# Fitting an antibody to a Nuclear transport factor 2 family protein

This site poses a mixed chemical problem: an antibody must cover aromatic and small nonpolar residues while also accommodating nearby charges and exposed backbone. The target is a Nuclear transport factor 2 family protein from the Bacteroidota/Chlorobiota group.

Target sequence: MANPQWVLDLLKSVDDNDSDKFVSFLTDDCEFKFGNADAVKGNANVKAAVEGFFGSIKGLKHSNIETIISGDVVVTPGLVTYTRHNGTTLSVNFCNLFRMKGDKIQNYNIYIDISQLYA

Starting antibody Fv: VH: QVQLKESGPGILQPSQTLSLTCSFSGFSLSFDFFVLSWIRQPSGKGLEWLAHIAGNDEKIYNPSLKSRLKISKDTSNNQVFLKITSVDTADTATYYCVQGKGNYWGQGTSVTVSS VL: DIVLTQSPGSLAVSLGQRATISCRASESVDEDIELEIHWYQQKPGQPPKLLIYRNSLRKSGIPDRFSGSGSRTDFTLTINPVEADDVATYYCQQDFLFLWTFGAGTKLEIK

A model of the two together, with the target as the first chain:
């Protein structure tokens, strides 16, 4: 299945550490849940959270993206490669589940295991 | 709405320990992944990075100052601390706390080490 | 420890003209690893403000008359055209191995 351009643009904004572009895909009251962490609610709070995460690593890159759409639900499995500040890398599988409200993401759920990232 | 506020003693004497606090608000710590840093600037001079602390408590110090620096955090109170031991007049500067990769800066707190 | 040398130390430019600020690193990193330079603007009495990150990416909300370029050891911030609001001191910064160092700054004035 071809990936919608907005999905690719969303993930590129994360790869570029462009938090303003990233949150432009979200509703004002979006709920963002990363793995088992507590949910972050609100566009401004999500921006601050992802900026904090960007600071903890040198960078990241999404690849092998697939997109599955069922109504207002969008599922994007893929691979993410993190580069730590020391130059070493970690590649893990991830899956995003978005619940859409119009053309924006209302619920942003990330299923991922980064337990080895800070080891 | 992201805010960082530094606080410190203002004035202290040589050989004392400088204790700085960065209190922050306006963002969530749900991921514990954020990085907070200390940077100083003597009046009319350039910027010098001092230390980083990450959400996983990883700490990185400026190698030239490492023996005098201690960074720590209190996540439940949204605070990060920096101590600089054995201060002298060269430590007179404005001290900033910085979040992320330079995304947000506090307004700074002025510290004078008077002889 | 990577030392960043900025030139010039100060620069006077007429309104509407081009300002070019150089940042030179004392050493390159591995040929397969790019040194990443970030650029800040600081006005008197204010903290620094991030303009350009990762050599050439513009922070959201920064006018496109600010641009960054360069590679290896030689990096440039370009302001074109210069406006009155651009009077400030500009700093480059590198973060290799997350050990931050800054250039000494370049003061931009309007002549």
């Amino acid at each position: 299945m071809a990936n919608p351009q907005w999905v690719l643009d969303l993930l590129k904004s994360v790869d570029d550490n462009d938090s303003d572009k990233f949150v432009s895909f979200l509703t004002d009251d979006c709920e963002f849940k990363f793995g088992n962490a507590d949910a972050v609610k609100g566009n401004a709070n999500v921006k601050a959270a992802v900026e904090g995460f960007f600071g903890s690593i040198k960078g990241l890159k999404h690849s092998n993206i697939e997109t599955i759409i069922s109504g207002d639900v969008v599922v994007t499995p893929g691979l993410v490669t993190y580069t730590r500040h020391n130059g070493t890398t970690l590649s893990v599988n991830f899956c995003n589940l978005f619940r859409m409200k119009g053309d924006k993401i209302q619920n942003y759920n990330i299923y991922i295991d980064i337990s080895q990232l800070y080891a | 709405q992201v805010q960082l506020k530094e606080s410190g003693p203002g004035i202290l004497q040589p050989s004392q320990t400088l204790s700085l606090t960065c209190s922050f608000s306006g963002f969530s710590l749900s991921f514990d992944f954020f990085v907070l840093s200390w940077i100083r600037q003597p009046s009319g001079k350039g910027l010098e990075w001092l230390a980083h602390i990450a959400g996983n408590d990883e700490k990185i110090y400026n190698p030239s100052l490492k023996s005098r620096l201690k960074i720590s955090k209190d996540t439940s109170n949204n605070q990060v601390f920096l101590k600089i031991t054995s201060v002298d007049t060269a430590d007179t500067a404005t001290y900033y706390c910085v979040q992320g990769k330079g995304n947000y800066w506090g307004q700074g707190t002025s510290v004078t080490v008077s002889s | 420890d990577i030392v960043l040398t900025q030139s010039p130390g100060s620069l006077a430019v007429s309104l509407g003209q081009r300002a070019t600020i150089s940042c030179r690193a004392s050493e390159s990193v591995d040929e397969d690893i790019e040194l990443e330079i970030h650029w800040y603007q600081q006005k008197p009495g204010q903290p620094p403000k991030l303009l350009i990150y990762r050599n050439s990416l513009r922070k959201s909300g920064i006018p496109d008359r600010f641009s960054g370029s360069g590679s290896r050891t030689d990096f440039t911030l370009t302001i074109n055209p210069v406006e009155a609001d651009d009077v400030a001191t500009y700093y480059c910064q590198q973060d290799f191995l997350f050990l931050w160092t800054f250039g000494a700054g370049t003061k931009l004035e309007i002549k």

Numbering runs sequentially along each chain. Antibody residues are marked heavy or light; all others belong to the target. Every structure and outcome here is computed, with no assay behind it. Each candidate is compared with the template, the best design so far.

## Heavy F34T

What happens when threonine replaces this CDR-H1 phenylalanine?

Result: The candidate scores about level with the template, which stays. Heavy F34 rests against G52, whereas threonine only grazes it. The ring's contact therefore seems to contribute little.

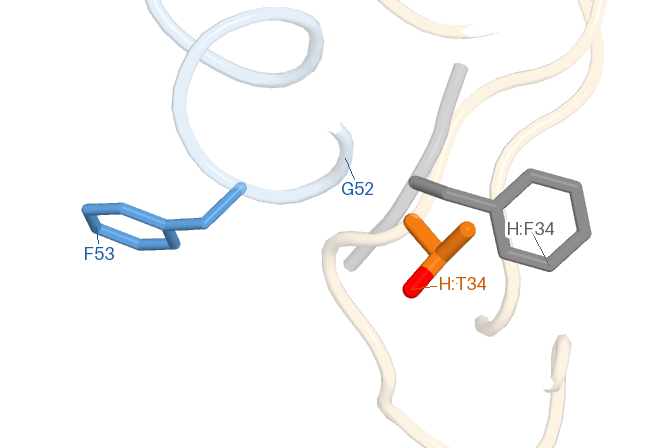
Heavy F34T beside target G52 and F53, with the old side chain gray, the new one orange and target residues blue. The close-ups each come from a single predicted structure, whose polar contacts are dashed; a bond that most other predictions lack is treated as absent in the text.

## Heavy S30T/F34L and light R54Y

How do two CDR-H1 replacements fare alongside a CDR-L2 tyrosine?

Result: The candidate scores far below the template and is set aside. Previously, heavy S30 brushes A37, heavy F34 meets G52, and light R54 hydrogen-bonds to the D15 backbone. Losing arginine beside an acidic patch may be costly, but the candidate has no reliable pose, and no replacement can be singled out.

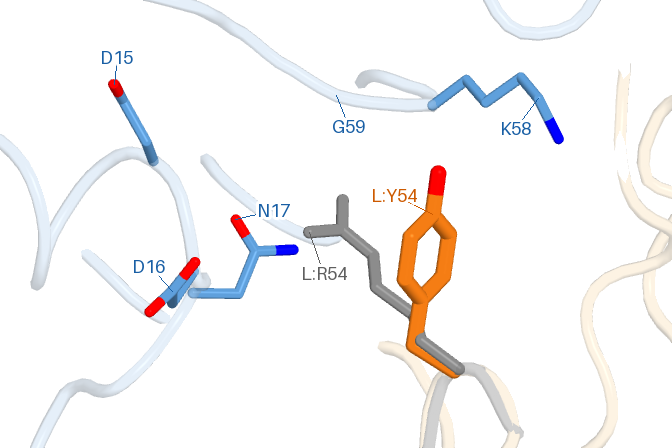
Light R54Y, overlaid on the earlier design's pose, with target D15, D16, N17, K58 and G59.

## Light Y53F

Does the hydroxyl of this framework tyrosine matter?

Result: Removing it is predicted to impair binding, so the template stays. Light Y53 hydrogen-bonds to the D16 backbone, while phenylalanine simply lies against N17 and D18. New hydrogen bonds from light R54 to D16 and light S60 to D20 apparently fail to compensate. This polar loop seems to prefer a ring with a polar tip.

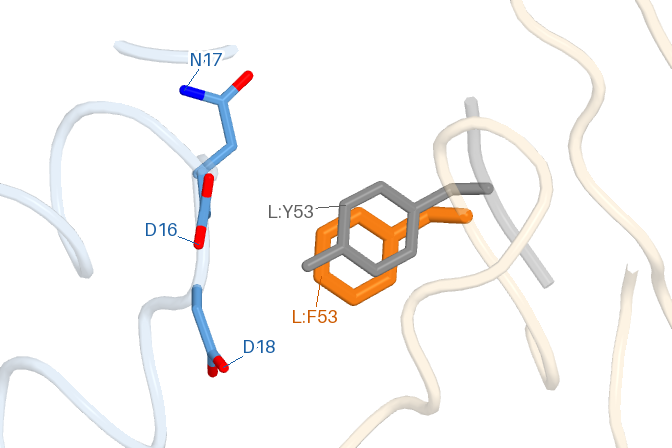
Light Y53F with target D16, N17 and D18.

## Heavy F31W/F33Y

What follows from exchanging two CDR-H1 phenylalanines for other aromatics?

Result: The modelled interface improves greatly, and this candidate becomes the template. Heavy F31 contacts only A37; tryptophan also reaches F32, F34, V40 and A49, and hydrogen-bonds to the A49 backbone. Heavy Y33 keeps its predecessor's contacts with F34, F53, I114 and Y118 and adds a backbone-to-backbone hydrogen bond with F53. Light I33 also comes against K58. Fuller coverage of the hydrophobic patch plausibly explains the gain, though the two replacements share the credit.

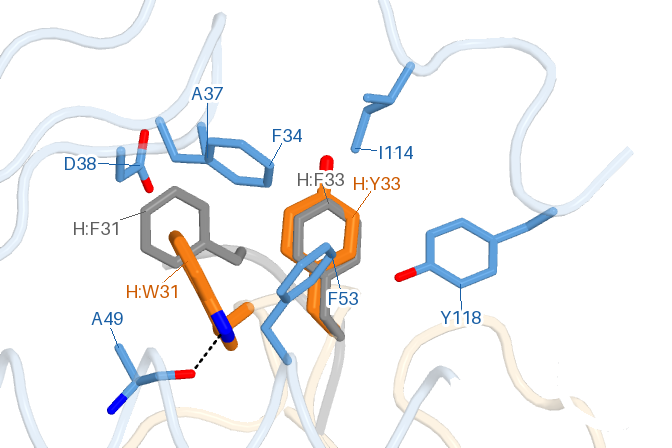
Heavy F31W/F33Y with target F34, A37, D38, A49, F53, I114 and Y118.

## Heavy Y33W and light R54N/L57Y

How does a larger CDR-H1 ring combine with two CDR-L2 replacements?

Result: This is a much poorer predicted binder, and the template stays. Heavy W33 reaches A37, A49 and G52 but gives up I114 and the F53 hydrogen bond. Heavy W31 loses F34, suggesting that the tryptophans compete for space. Light N54 loses the D15 bond and merely skims N17, while light Y57 preserves contact with D16. Heavy V35 and K101 also lose contacts, so the cause remains uncertain.

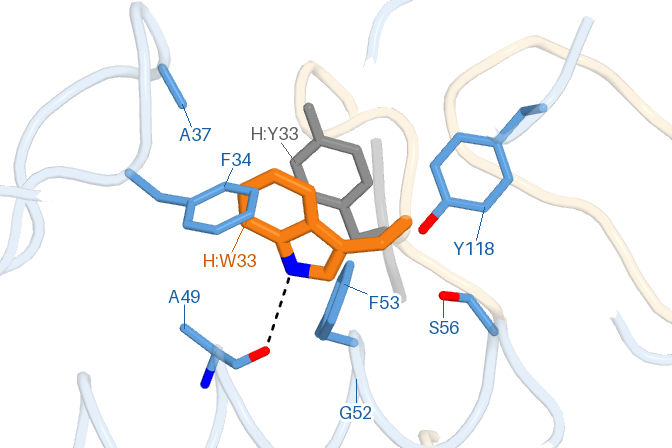
Heavy Y33W with target F34, A37, A49, G52, F53, S56 and Y118.

## Light F98Y

What does adding a hydroxyl in CDR-L3 do?

Result: Predicted binding is essentially unchanged, and the template is kept. Both rings lie against H85, and tyrosine trades packing on G55 for a hydrogen bond to its backbone. A new hydrogen bond need not bring a net gain, perhaps because it replaces one with water.

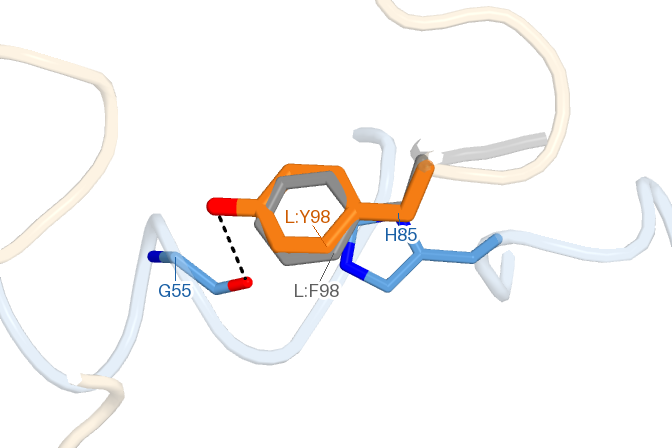
Light F98Y with target G55 and H85.

## Light L57P

How does proline fare in CDR-L2?

Result: The modelled interface deteriorates sharply, so leucine stays. Light L57 packs against D16, but proline makes no lasting contact, and light I33 loses K58. Proline's short reach and constrained backbone could both contribute.

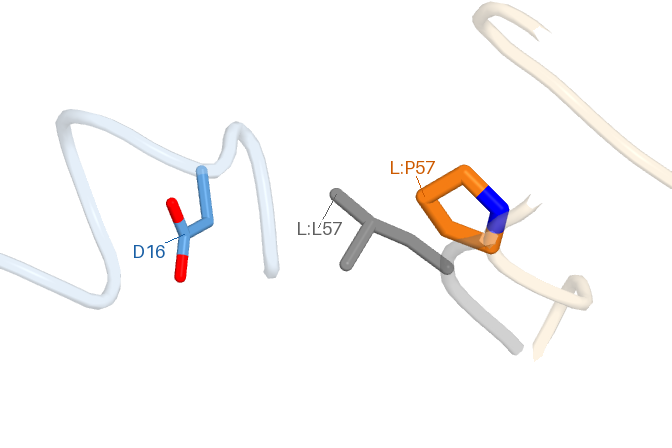
Light L57P with target D16.

## Heavy K101L/N103Y

What happens when leucine and tyrosine enter CDR-H3?

Result: The candidate scores well below the template and is dropped. Heavy K101 lies along F54 and G55 and hydrogen-bonds to the backbones of F54, I57 and K58, at the end of a helix. Heavy N103 contacts E51. Leucine cannot supply lysine's side-chain bonds, a likely liability, although the paired replacements and the uncertain pose leave this unproven.

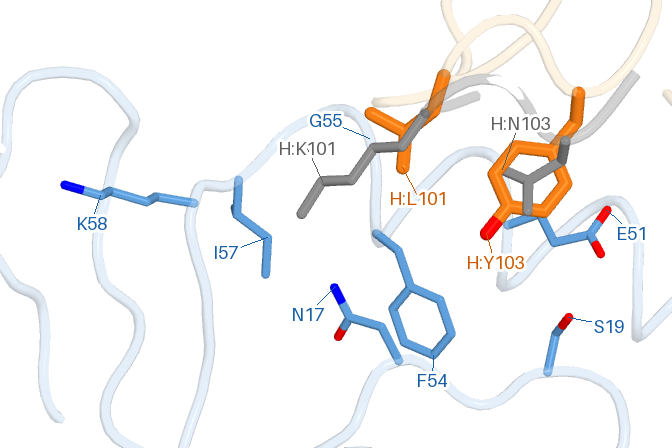
Heavy K101L/N103Y with target N17, S19, E51, F54, G55, I57 and K58.

## Light K59I/L97F

How do isoleucine in CDR-L2 and phenylalanine in CDR-L3 perform together?

Result: They are predicted to impair binding severely, and the template stays. Light K59 forms salt bridges with D20 and E51, and light L97 rests on N86. Lost charge pairing or added bulk could be responsible; no dependable pose emerges to distinguish them.

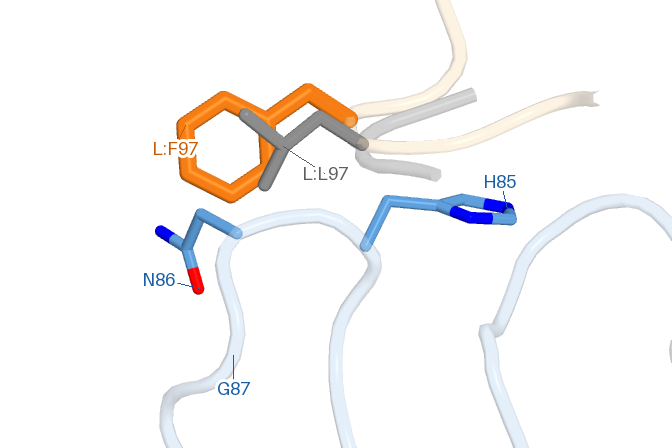
Light L97F with target H85, N86 and G87.

## Heavy Y33Q

What does glutamine do in place of this CDR-H1 tyrosine?

Result: The candidate is a far poorer predicted binder, so tyrosine stays. Glutamine retains F53 and Y118 but loses F34 and I114, and its backbone bonds to S56 instead of F53. This lone replacement suggests that the hydrophobic cluster needs a ring's broad surface.

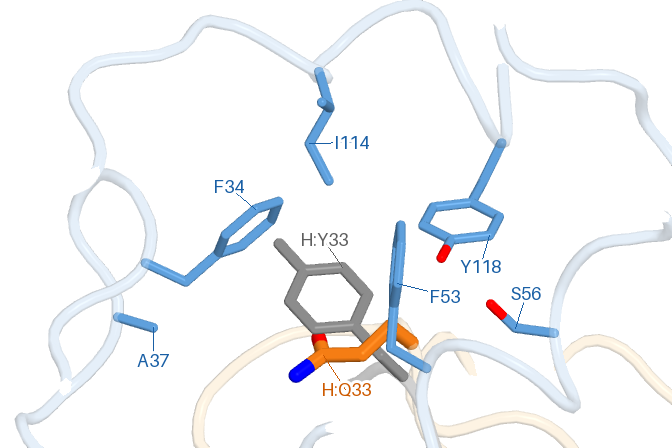
Heavy Y33Q with target F34, A37, F53, S56, I114 and Y118.

## Heavy G100A

What difference does a methyl group make in CDR-H3?

Result: It is predicted to improve binding, and the candidate becomes the template. Glycine hardly reaches E51, whereas alanine packs against it and may also steady the loop. Heavy N56 gains a hydrogen bond to the Y118 backbone. The improvement comes despite lost packing by heavy K101, heavy N103 and light I33.

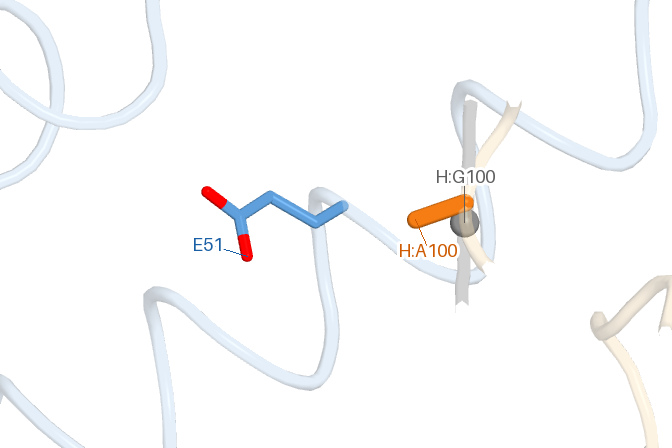
Heavy G100A with target E51.

## Heavy Y104W and light Y53F/F98N

What follows from replacing aromatics in CDR-H3, the light framework and CDR-L3?

Result: The modelled interface deteriorates greatly, and the template is kept. Heavy W104 preserves the packing and hydrogen bond with E51, and light N98 still meets H85. Light F53 loses the D16 bond, as it does when tried alone. Heavy N56 loses its bond to Y118, and K58 loses both its hydrogen bond from heavy K101 and its salt bridge with light E36. Light Y53F probably contributes, but may not explain the whole drop.

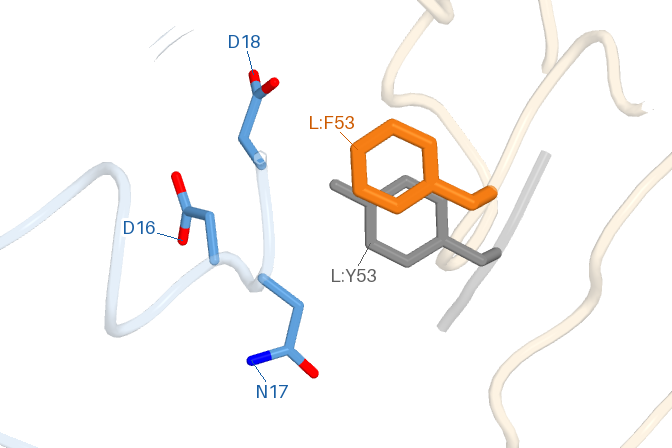
Light Y53F with target D16, N17 and D18.

## Heavy F34Y/A100G and light F98G

How does a CDR-H1 tyrosine fare with glycines in both third loops?

Result: The candidate scores far below the template, which stays. Beforehand, heavy F34 grazes G52 and S56, heavy A100 contacts E51, and light F98 contacts H85. The glycines undo the favorable alanine and remove a ring, plausibly costing packing and rigidity, but no trustworthy pose confirms this.

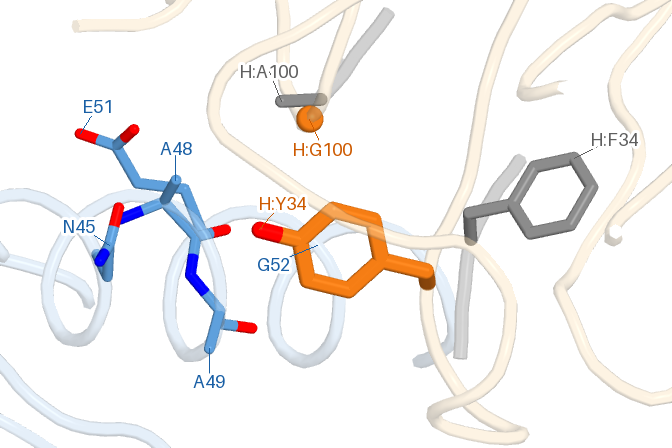
Heavy F34Y/A100G with target N45, A48, A49, E51 and G52.

## Heavy L29R/F34Y/I60E

What happens when that tyrosine accompanies new charges in CDR-H1 and CDR-H2?

Result: The candidate scores above the template and replaces it. Heavy positions 29 and 60 make no persistent target contact before or after, and heavy Y34 only brushes G52. The contacts do not explain the gain. Tyrosine is evidently tolerated here, which points toward the glycines in the previous candidate's decline.

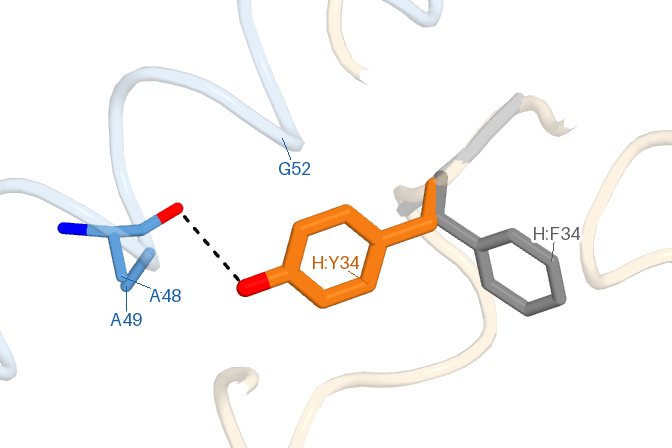
Heavy F34Y with target A48, A49 and G52.

## The resulting design

The best design carries heavy L29R/F31W/F33Y/F34Y/I60E/G100A and the original light chain. It scores far above the start, with a confidently modelled interface.

Final sequence: VH: QVQLKESGPGILQPSQTLSLTCSFSGFSRSWDYYVLSWIRQPSGKGLEWLAHIAGNDEKEYNPSLKSRLKISKDTSNNQVFLKITSVDTADTATYYCVQAKGNYWGQGTSVTVSS VL: DIVLTQSPGSLAVSLGQRATISCRASESVDEDIELEIHWYQQKPGQPPKLLIYRNSLRKSGIPDRFSGSGSRTDFTLTINPVEADDVATYYCQQDFLFLWTFGAGTKLEIK

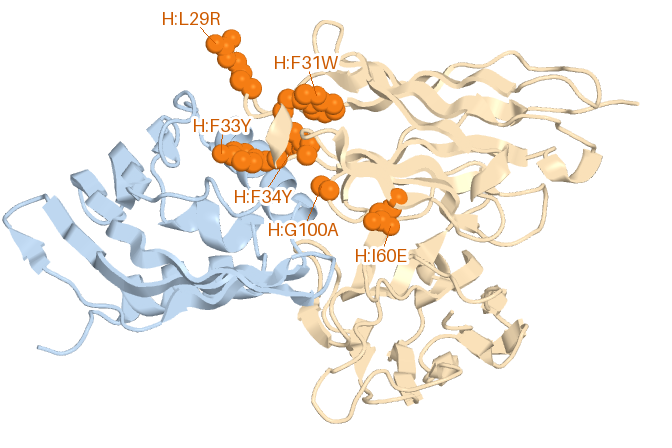
The final complex, with the target pale blue, the antibody pale orange and side chains that differ from the start as orange spheres.

## What the predictions favor

The predictions favor an aromatic at heavy 33 against F34, F53, I114 and Y118. Tyrosine there does well paired with heavy W31, although the tryptophan is not among the final model's main contacts. At E51, they favor heavy A100 over glycine, with heavy Y104 supplying a hydrogen bond.

Around D15 and D16, the models support light Y53's hydroxyl and light L57's packing. Less directly, they support keeping heavy K101 for the backbone of F54, I57 and K58, and light R54 and K59 near the acidic residues. Light E36 pairs with K58, while light L97 and F98 cover N86 and H85. Heavy 34 appears permissive, and light 98 accepts phenylalanine or tyrosine.

The clearest replacements to avoid are glutamine at heavy 33, phenylalanine at light 53 and proline at light 57. Removing the interfacial positive charges or enlarging heavy 33 to tryptophan also looks unfavorable, though that evidence comes only from combined replacements.